The surface that this antibody Fv covered on Holo, a target from Actinomycetes, was mostly helical, with glutamates set among hydrophobic side chains and loops along the edges. Every structure and binding effect described here was computed, not measured.

Target sequence (possibly a single domain): MTQQTTAPIDVIKEWILGKHEDRTDVAADEDLIENRLVDSLSFVEFVFLIEETAGVEIDLDNLDINDVRTLDAIEKRFLAG

Starting Fv: VH: QVQLQESGPGLVKPSETLSLTCTVSGFSVSNYALHWVRQAPGKGLEWLGVILVTLNVKYNTPFTSRLTISVDTSKNQFSLKLSSVTAADTAVYYCARSELMAIDHWGQGTLVTVSS VL: EIVLTQSPDFQSVTPKEKVTITCRASQSLSLKLHWYQQKPDQSPKLLIKHVSTLESGIPSRFSGSGSGTDFTLTINSLEAEDAATYYCQQSRKYPVTFGQGTKLEIK

Folding the sequences together gives this model.
Amino acid sequence: MTQQTTAPIDVIKEWILGKHEDRTDVAADEDLIENRLVDSLSFVEFVFLIEETAGVEIDLDNLDINDVRTLDAIEKRFLAG
Amino acid sequence: QVQLQESGPGLVKPSETLSLTCTVSGFSVSNYALHWVRQAPGKGLEWLGVILVTLNVKYNTPFTSRLTISVDTSKNQFSLKLSSVTAADTAVYYCARSELMAIDHWGQGTLVTVSS
Amino acid sequence: EIVLTQSPDFQSVTPKEKVTITCRASQSLSLKLHWYQQKPDQSPKLLIKHVSTLESGIPSRFSGSGSGTDFTLTINSLEAEDAATYYCQQSRKYPVTFGQGTKLEIK
């Protein structure tokens, strides 16, 4: 039985969708902050998710918010390999 | 329900390779960071390494030359191979997963004894 | 590598007492400090994640606090079943590290 491989960005997308029962998808260029898919209460967990997924250490004091504003930005900044 | 289970030989001879497999259920190995941790008898917990969802692997420094962690998504399993073992490698070995950098589910552990 | 030093190494305690275990890190951890309980012959169990968030199914007598380099696990009214070894663990930097453990036993 062939098991479908999950792309790393899909781990982040599914986490977002899990918090928003009214959504079935998130577009890759959709603004996660402006559309309140990630808010101040969930932002720290969101960054932890990115760190764990990518295996990097993110300094919250120096993070450019535009690097995490869309799924495309996250993938380009942290998951490009 | 999330479950992890270690399997492999309980006795390994010095200089040989220790090989363990973790079989999981209730989640896909492709969606989580997956860890190996060990505990020598009467001692504390020692982190060995992690395989990330990107398939990148991080090893604890003393093990970088001897340790291989790998995943088999078709079997929903991940594995540990530790080469050139000595008596110092006698321990209970745990497989585990983490979520948001916290190790939230652990296997029951398997004792591996390195002895002639 | 980030070293975690727990205190005390060992404590003999009476049921219903308040118990405090500390974990000091060699570098600031932000929220990346977690607590585990391990009973004899069992695997570790996550109690507290991200300093103060109680894991699902863990009794409310357990709590965590702290910031920077100094962290505390508190058991507000010890029960006999809480006799175990407790570990802190950091996830701020690779390699992941654990404290040396604090063993609690019933007096």

Numbering runs sequentially along each chain, without an antibody scheme. Binder residues are marked VH or VL, and unmarked residues belong to the target. At the start, CDR-H3 lay against the helix bearing F48 and E52, CDR-H1 and CDR-H2 covered the patch around T6, P8 and V11, and VL met F48, E51, G55 and E57. Each variant was built on the best design so far, called the template.

With the starting Fv as the baseline, VH N31T raised predicted affinity. The CDR-H1 asparagine had hydrogen-bonded to T6, whereas threonine packed against it. A compact, branched side chain may have suited this spot better than an amide, whose hydrogen bond had to compete with water. The replacement was carried forward.

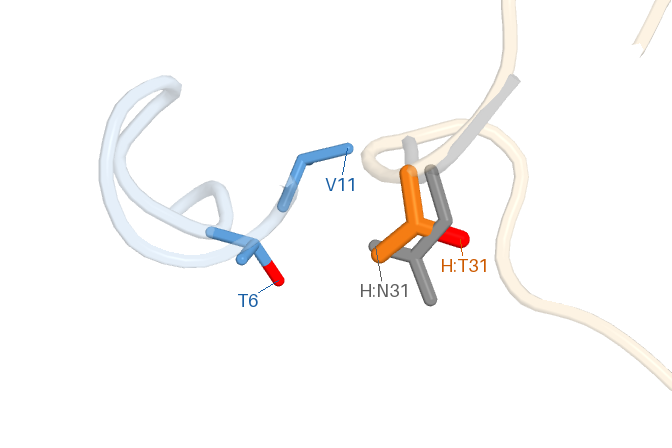
VH N31T beside T6 and V11, with the old side chain in gray, the new one in orange and target residues in blue. Throughout, dashed lines are the polar contacts of just the one model drawn; the text counts only contacts that most of the models share.

The VH M101L variant looked like a far worse binder than the template in the prediction. This CDR-H3 methionine had rested against F48, E51 and E52, with its backbone hydrogen-bonded to E52. The leucine variant could not be placed reliably on the target, so there were no new contacts to explain the drop. Methionine stayed.

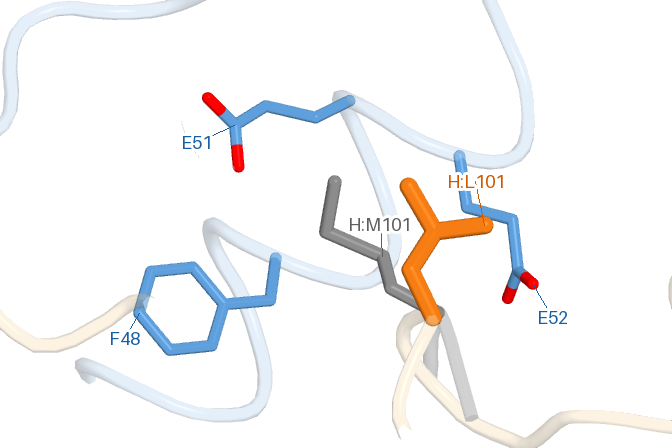
VH M101L with target residues F48, E51 and E52.

The VL K32G variant was predicted to bind less tightly than the template. The CDR-L1 lysine had done two jobs, packing against F48 and forming a salt bridge with E51. Glycine only grazed F48 and offered no charge, and with nothing to make up for those losses, they probably explained the decline. Lysine was retained.

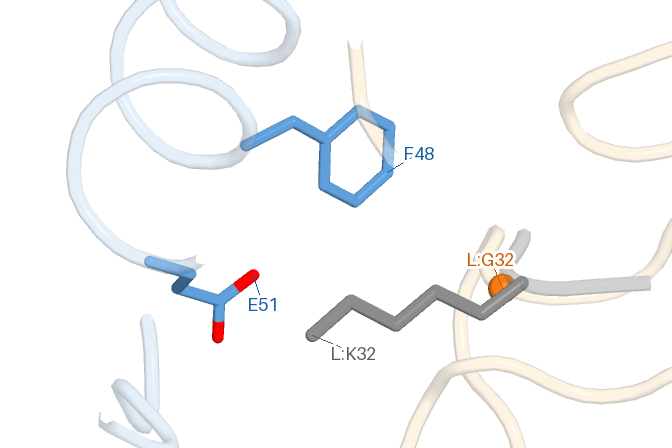
VL K32G next to target residues F48 and E51.

Following VH T54L and VH L100Y together, the complex showed severely impaired binding in the model. VH T54 in CDR-H2 had touched P8, while VH L100 in CDR-H3 had lain against E45 and L49 and bonded to E52 through its backbone. Both replacements added bulk, but no dependable binding geometry emerged and their effects could not be separated. Neither was kept.

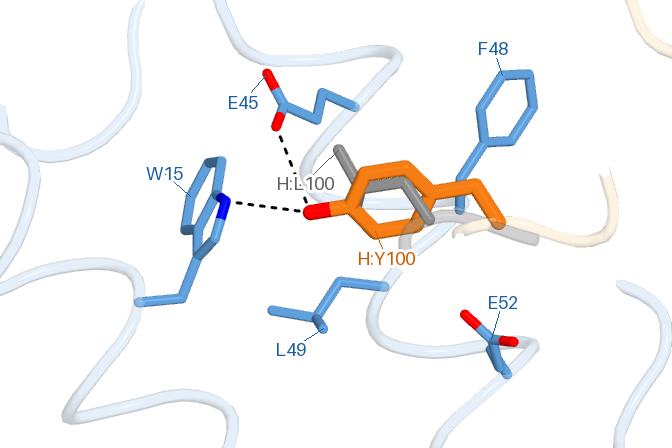
VH L100Y among target residues W15, E45, F48, L49 and E52.

Relative to the template, VH E99H raised predicted affinity greatly. The CDR-H3 glutamate had only brushed E52, and histidine made similarly light contact with W15, L49 and E52. Elsewhere, VL R92 took over from VL K93 in packing against E57. Such small contact changes hardly accounted for the gain; a plausible reason was the removal of a negative charge beside an acidic helix. This variant became the template.

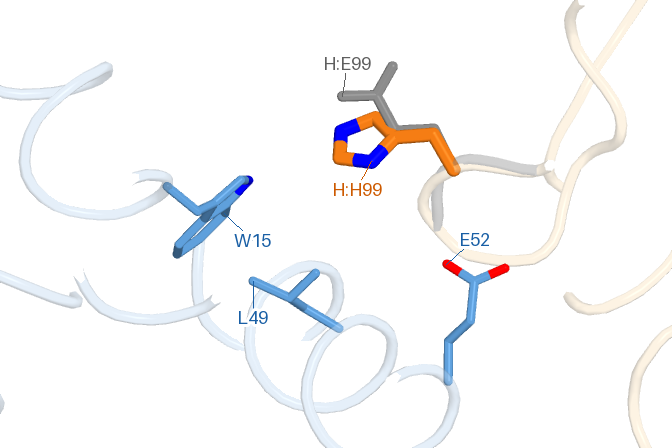
VH E99H near target residues W15, L49 and E52.

In the model, the VL S30R variant looked like neither a better nor a worse binder than the template. The CDR-L1 serine had made no lasting contact, while arginine formed a salt bridge with E57. That glutamate already had a partner in VL R92, and the extra ion pair may have only repaid the cost of ordering and desolvating a long side chain. The template stood.

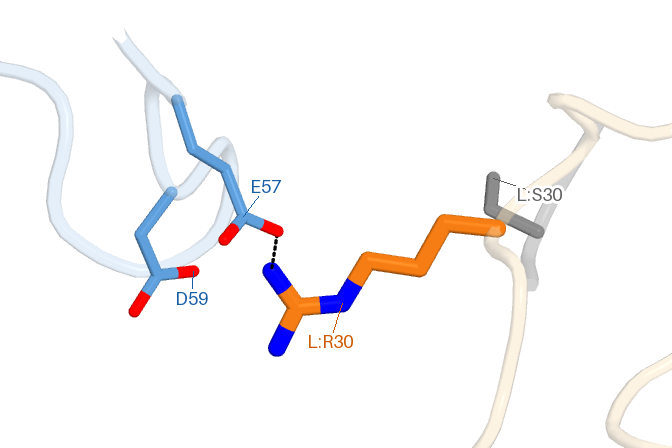
VL S30R with target residues E57 and D59.

The variant combining VL K32V and VL R92Y was computed to bind far less tightly than the template. Valine still met F48 but could not pair with E51, and tyrosine in CDR-L3 reduced the arginine's packing and salt bridge with E57 to a glancing touch. VL L31 also left F48, although VL K93 gained contact with E57. Losing two charge pairs was the likely problem, with each one's share unknown. The pair was dropped.

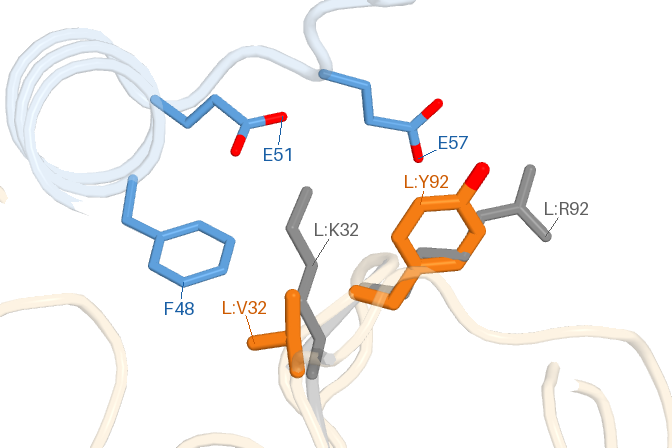
VL K32V and VL R92Y with target residues F48, E51 and E57.

After VH S30K and VH V53T, modelled binding was much weaker. At VH position 30, faint contacts with T6 and V11 gave way to equally faint ones with T5 and T6. VH V53 had packed against P8 and V11, whereas threonine merely skimmed those two and target T53. Putting a hydroxyl on this nonpolar patch may have been costly, though the lysine could also have contributed. Neither replacement went forward.

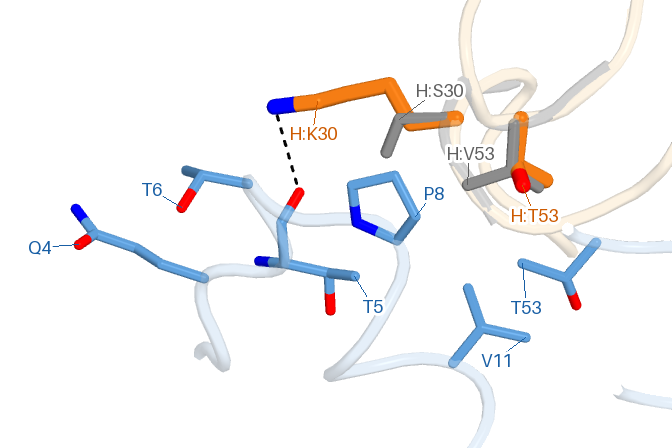
VH V53T and VH S30K near target residues T5, T6, P8, V11 and T53.

Against the same template, VH T54L alone lowered predicted affinity sharply. Leucine kept the threonine's contact with P8 and reached target A54 and L79, while VH V53 picked up target T53. However, contacts disappeared between VH M101 and E51, VL R92 and E57, and VL Y94 and G55. The larger side chain may have gained local packing by shifting the rest of the Fv. Threonine stayed.

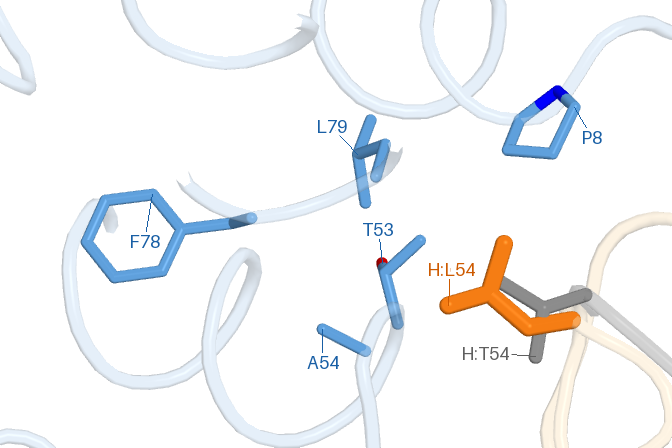
VH T54L among target residues P8, T53, A54, F78 and L79.

The VL K32W variant came out of the calculation as a far worse binder than the template. Tryptophan packed against F48, E51 and L60 and hydrogen-bonded to E51, while VH L100 gained contact with F48 and VL K93 with E57. The lysine's salt bridge was gone, though, suggesting that extra packing could not substitute for a positive charge beside E51. The replacement was discarded.

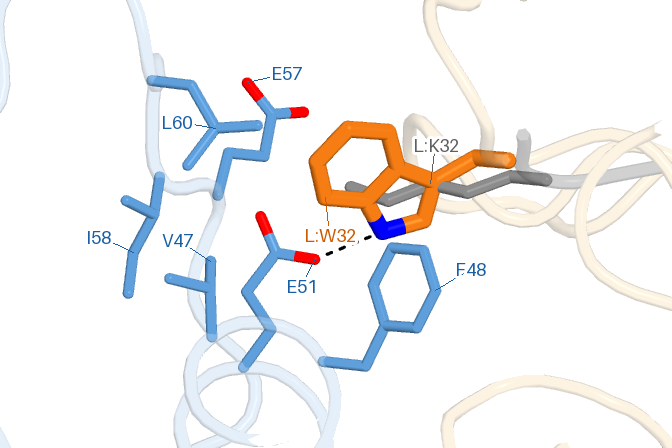
VL K32W with target residues including F48, E51 and L60.

The variant carrying VH M101L and VL V96W was predicted to bind more tightly than the template. Leucine reproduced the methionine's contacts with F48, E51 and E52, including the backbone hydrogen bond. In CDR-L3, tryptophan just reached E52 where valine had made no stable contact, and VL K93 gained a salt bridge with E57.

Since VH M101L alone had fared badly, the tryptophan may have helped to support CDR-H3. That earlier template lacked VH E99H, however, and VL V96W was never tried alone, so the gain belonged to the pair. Both entered the template.

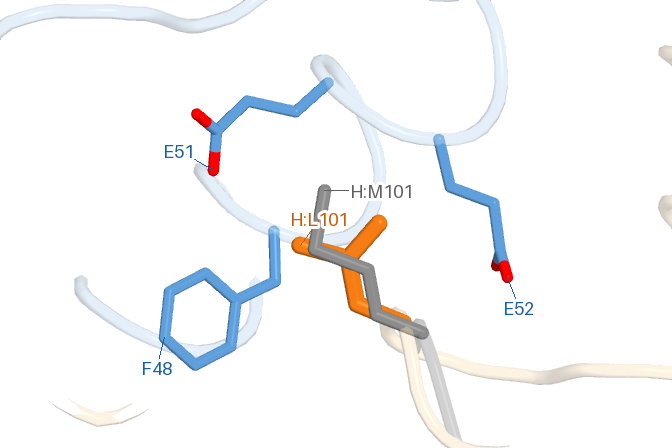
VH M101L alongside target residues F48, E51 and E52.

Following VH S98A, the complex showed essentially unchanged binding in the model. The CDR-H3 serine had hydrogen-bonded to E52, which alanine scarcely touched. That bond seemed dispensable, perhaps because the loop's backbone also held the glutamate. Serine remained in the template.

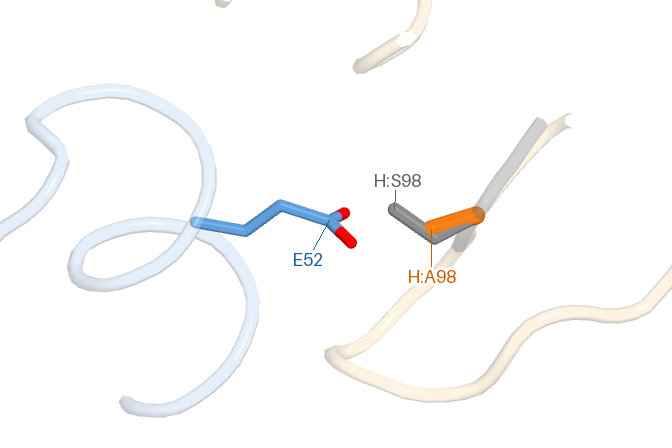
VH S98A beside target residue E52.

With the template as the baseline, VH L100P plus VH L101Y lowered predicted affinity steeply. Proline kept contact with E45 and L49 and packed against F48 and E52, but having no amide hydrogen, it lost the backbone bond to E52. Tyrosine preserved the leucine's contacts and added a hydrogen bond to E51. Further off, VH K58 let go of G55 and VL R92 stopped packing against E57. The missing backbone bond, the added bulk or both could have been responsible, and the pair was set aside.

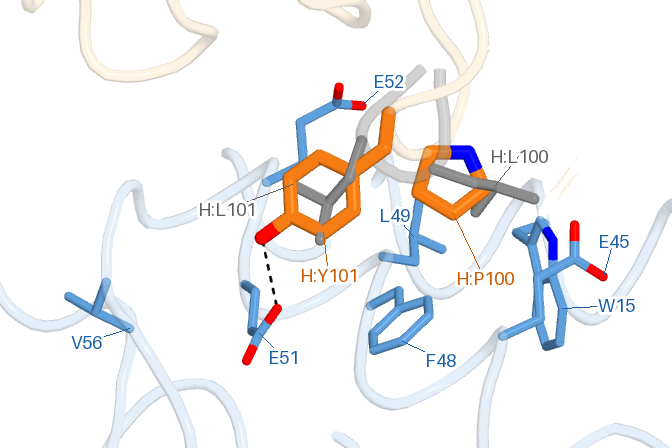
VH L100P and VH L101Y with target residues E45, F48, L49, E51 and E52.

The variant with VH S98Y and VL Y94S looked like a much poorer binder than the template when modelled. The new VH tyrosine packed against E52 in place of the serine's hydrogen bond, and the new VL serine gave up the contact with G55. VH A33 also lost E52, and VL K93 lost its salt bridge to E57. Crowding around E52 and uncovering G55 were both plausible causes. The template did not change.

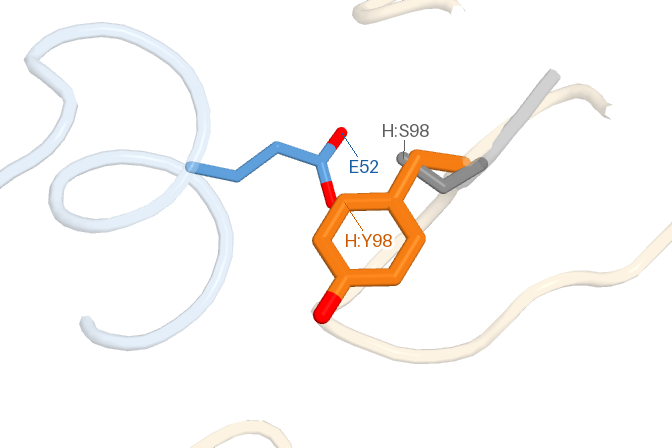
VH S98Y next to target residue E52.

The variant pairing VH L101G with VL K32R was expected to bind about as tightly as the template. Glycine shed the leucine's packing but kept the backbone bond to E52. Arginine preserved the lysine's F48 contact and E51 salt bridge and added a hydrogen bond to the I58 backbone. VH L100 gained F48, while E57 traded its interactions with VL R92 and its salt bridge with VL K93 for packing by VL K93 and a backbone bond from VL Y94. Gains and losses may have cancelled, and the pair was not adopted.

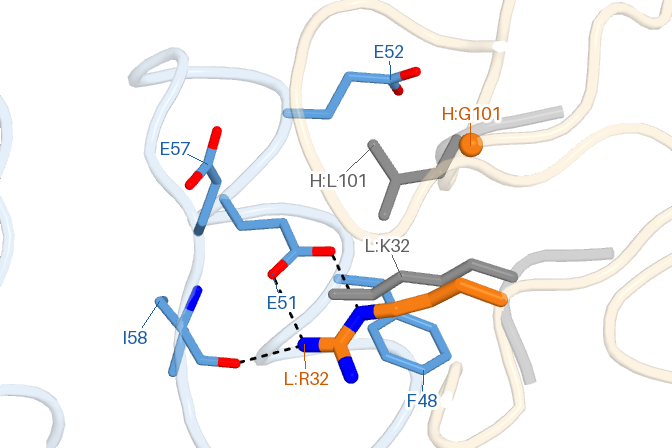
VL K32R and VH L101G with target residues F48, E51, E52, E57 and I58.

After VH V53P, computed binding stayed about the same. Valine had covered P8 and V11, whereas proline covered V11 and target T53. One small nonpolar residue apparently served as well as the other on this patch. Valine was retained.

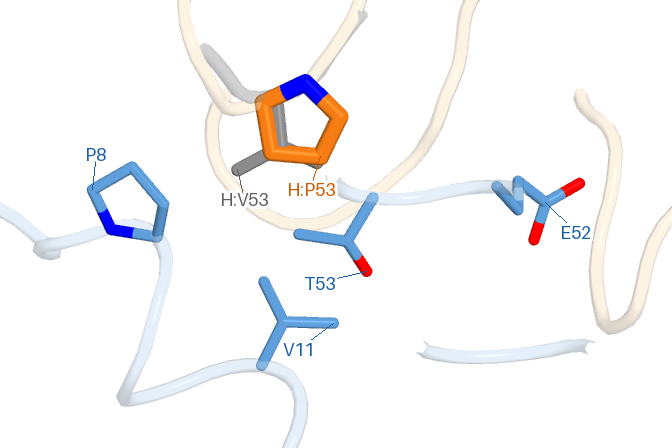
VH V53P near target residues P8, V11, E52 and T53.

Compared with the template, VH S28N plus VL Y94F kept predicted affinity near baseline. Neither serine nor asparagine at the CDR-H1 site engaged the target steadily. Phenylalanine lay against G55 as tyrosine had, suggesting that the hydroxyl mattered little. VH H99 gained a backbone hydrogen bond to E52, while VH K58 lost its hold on G55. Neither replacement was carried forward.

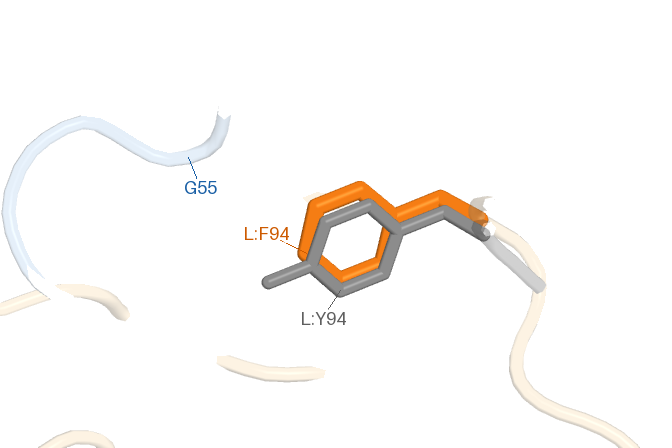
VL Y94F beside target residue G55.

The best design overall carried VH N31T, VH E99H, VH M101L and VL V96W, and it was predicted to bind far better than the starting Fv, in a confidently modelled complex.

Final Fv: VH: QVQLQESGPGLVKPSETLSLTCTVSGFSVSTYALHWVRQAPGKGLEWLGVILVTLNVKYNTPFTSRLTISVDTSKNQFSLKLSSVTAADTAVYYCARSHLLAIDHWGQGTLVTVSS VL: EIVLTQSPDFQSVTPKEKVTITCRASQSLSLKLHWYQQKPDQSPKLLIKHVSTLESGIPSRFSGSGSGTDFTLTINSLEAEDAATYYCQQSRKYPWTFGQGTKLEIK

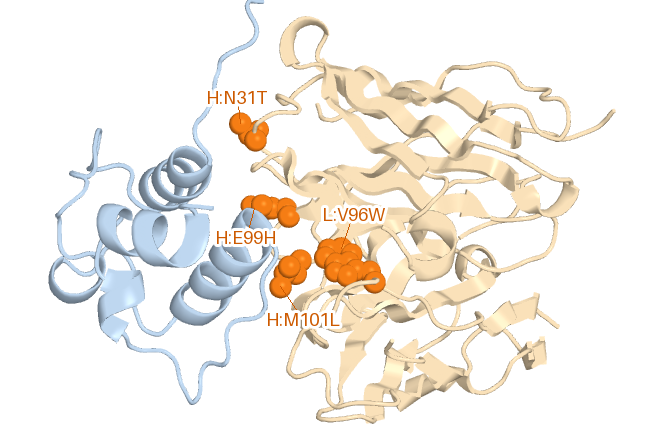
The whole final complex, with the target in pale blue, the binder in pale orange and side chains that differ from the start as orange spheres.

Taken together, the predictions favored a binder that held E52 through the backbone of VH positions 100 and 101 and covered the neighboring F48 and L49 with nonpolar side chains. Leucine served at both, although at VH 101 it did well only alongside VH H99 and VL W96. Nearby, they favored histidine over glutamate at VH 99 and accepted either serine or alanine at VH 98. On the VL side they favored positive charge, with a long basic side chain at position 32 to lie against F48 and pair with E51, and basic residues at 92 and 93 facing E57.

Around the edges, the preferred designs had threonine at VH 31 and VH 54, a small nonpolar residue at VH 53 over V11, and an aromatic ring at VL 94 against G55. The predictions argued against an acidic residue beside E52, a neutral one at VL 32 and leucine's bulk at VH 54. Less certainly, because they came in paired replacements, they also disfavored proline at VH 100, tyrosine at VH 98, 100 or 101, and a polar residue at VH 53. Added contacts were a poor guide to predicted affinity when they came at the expense of existing interactions.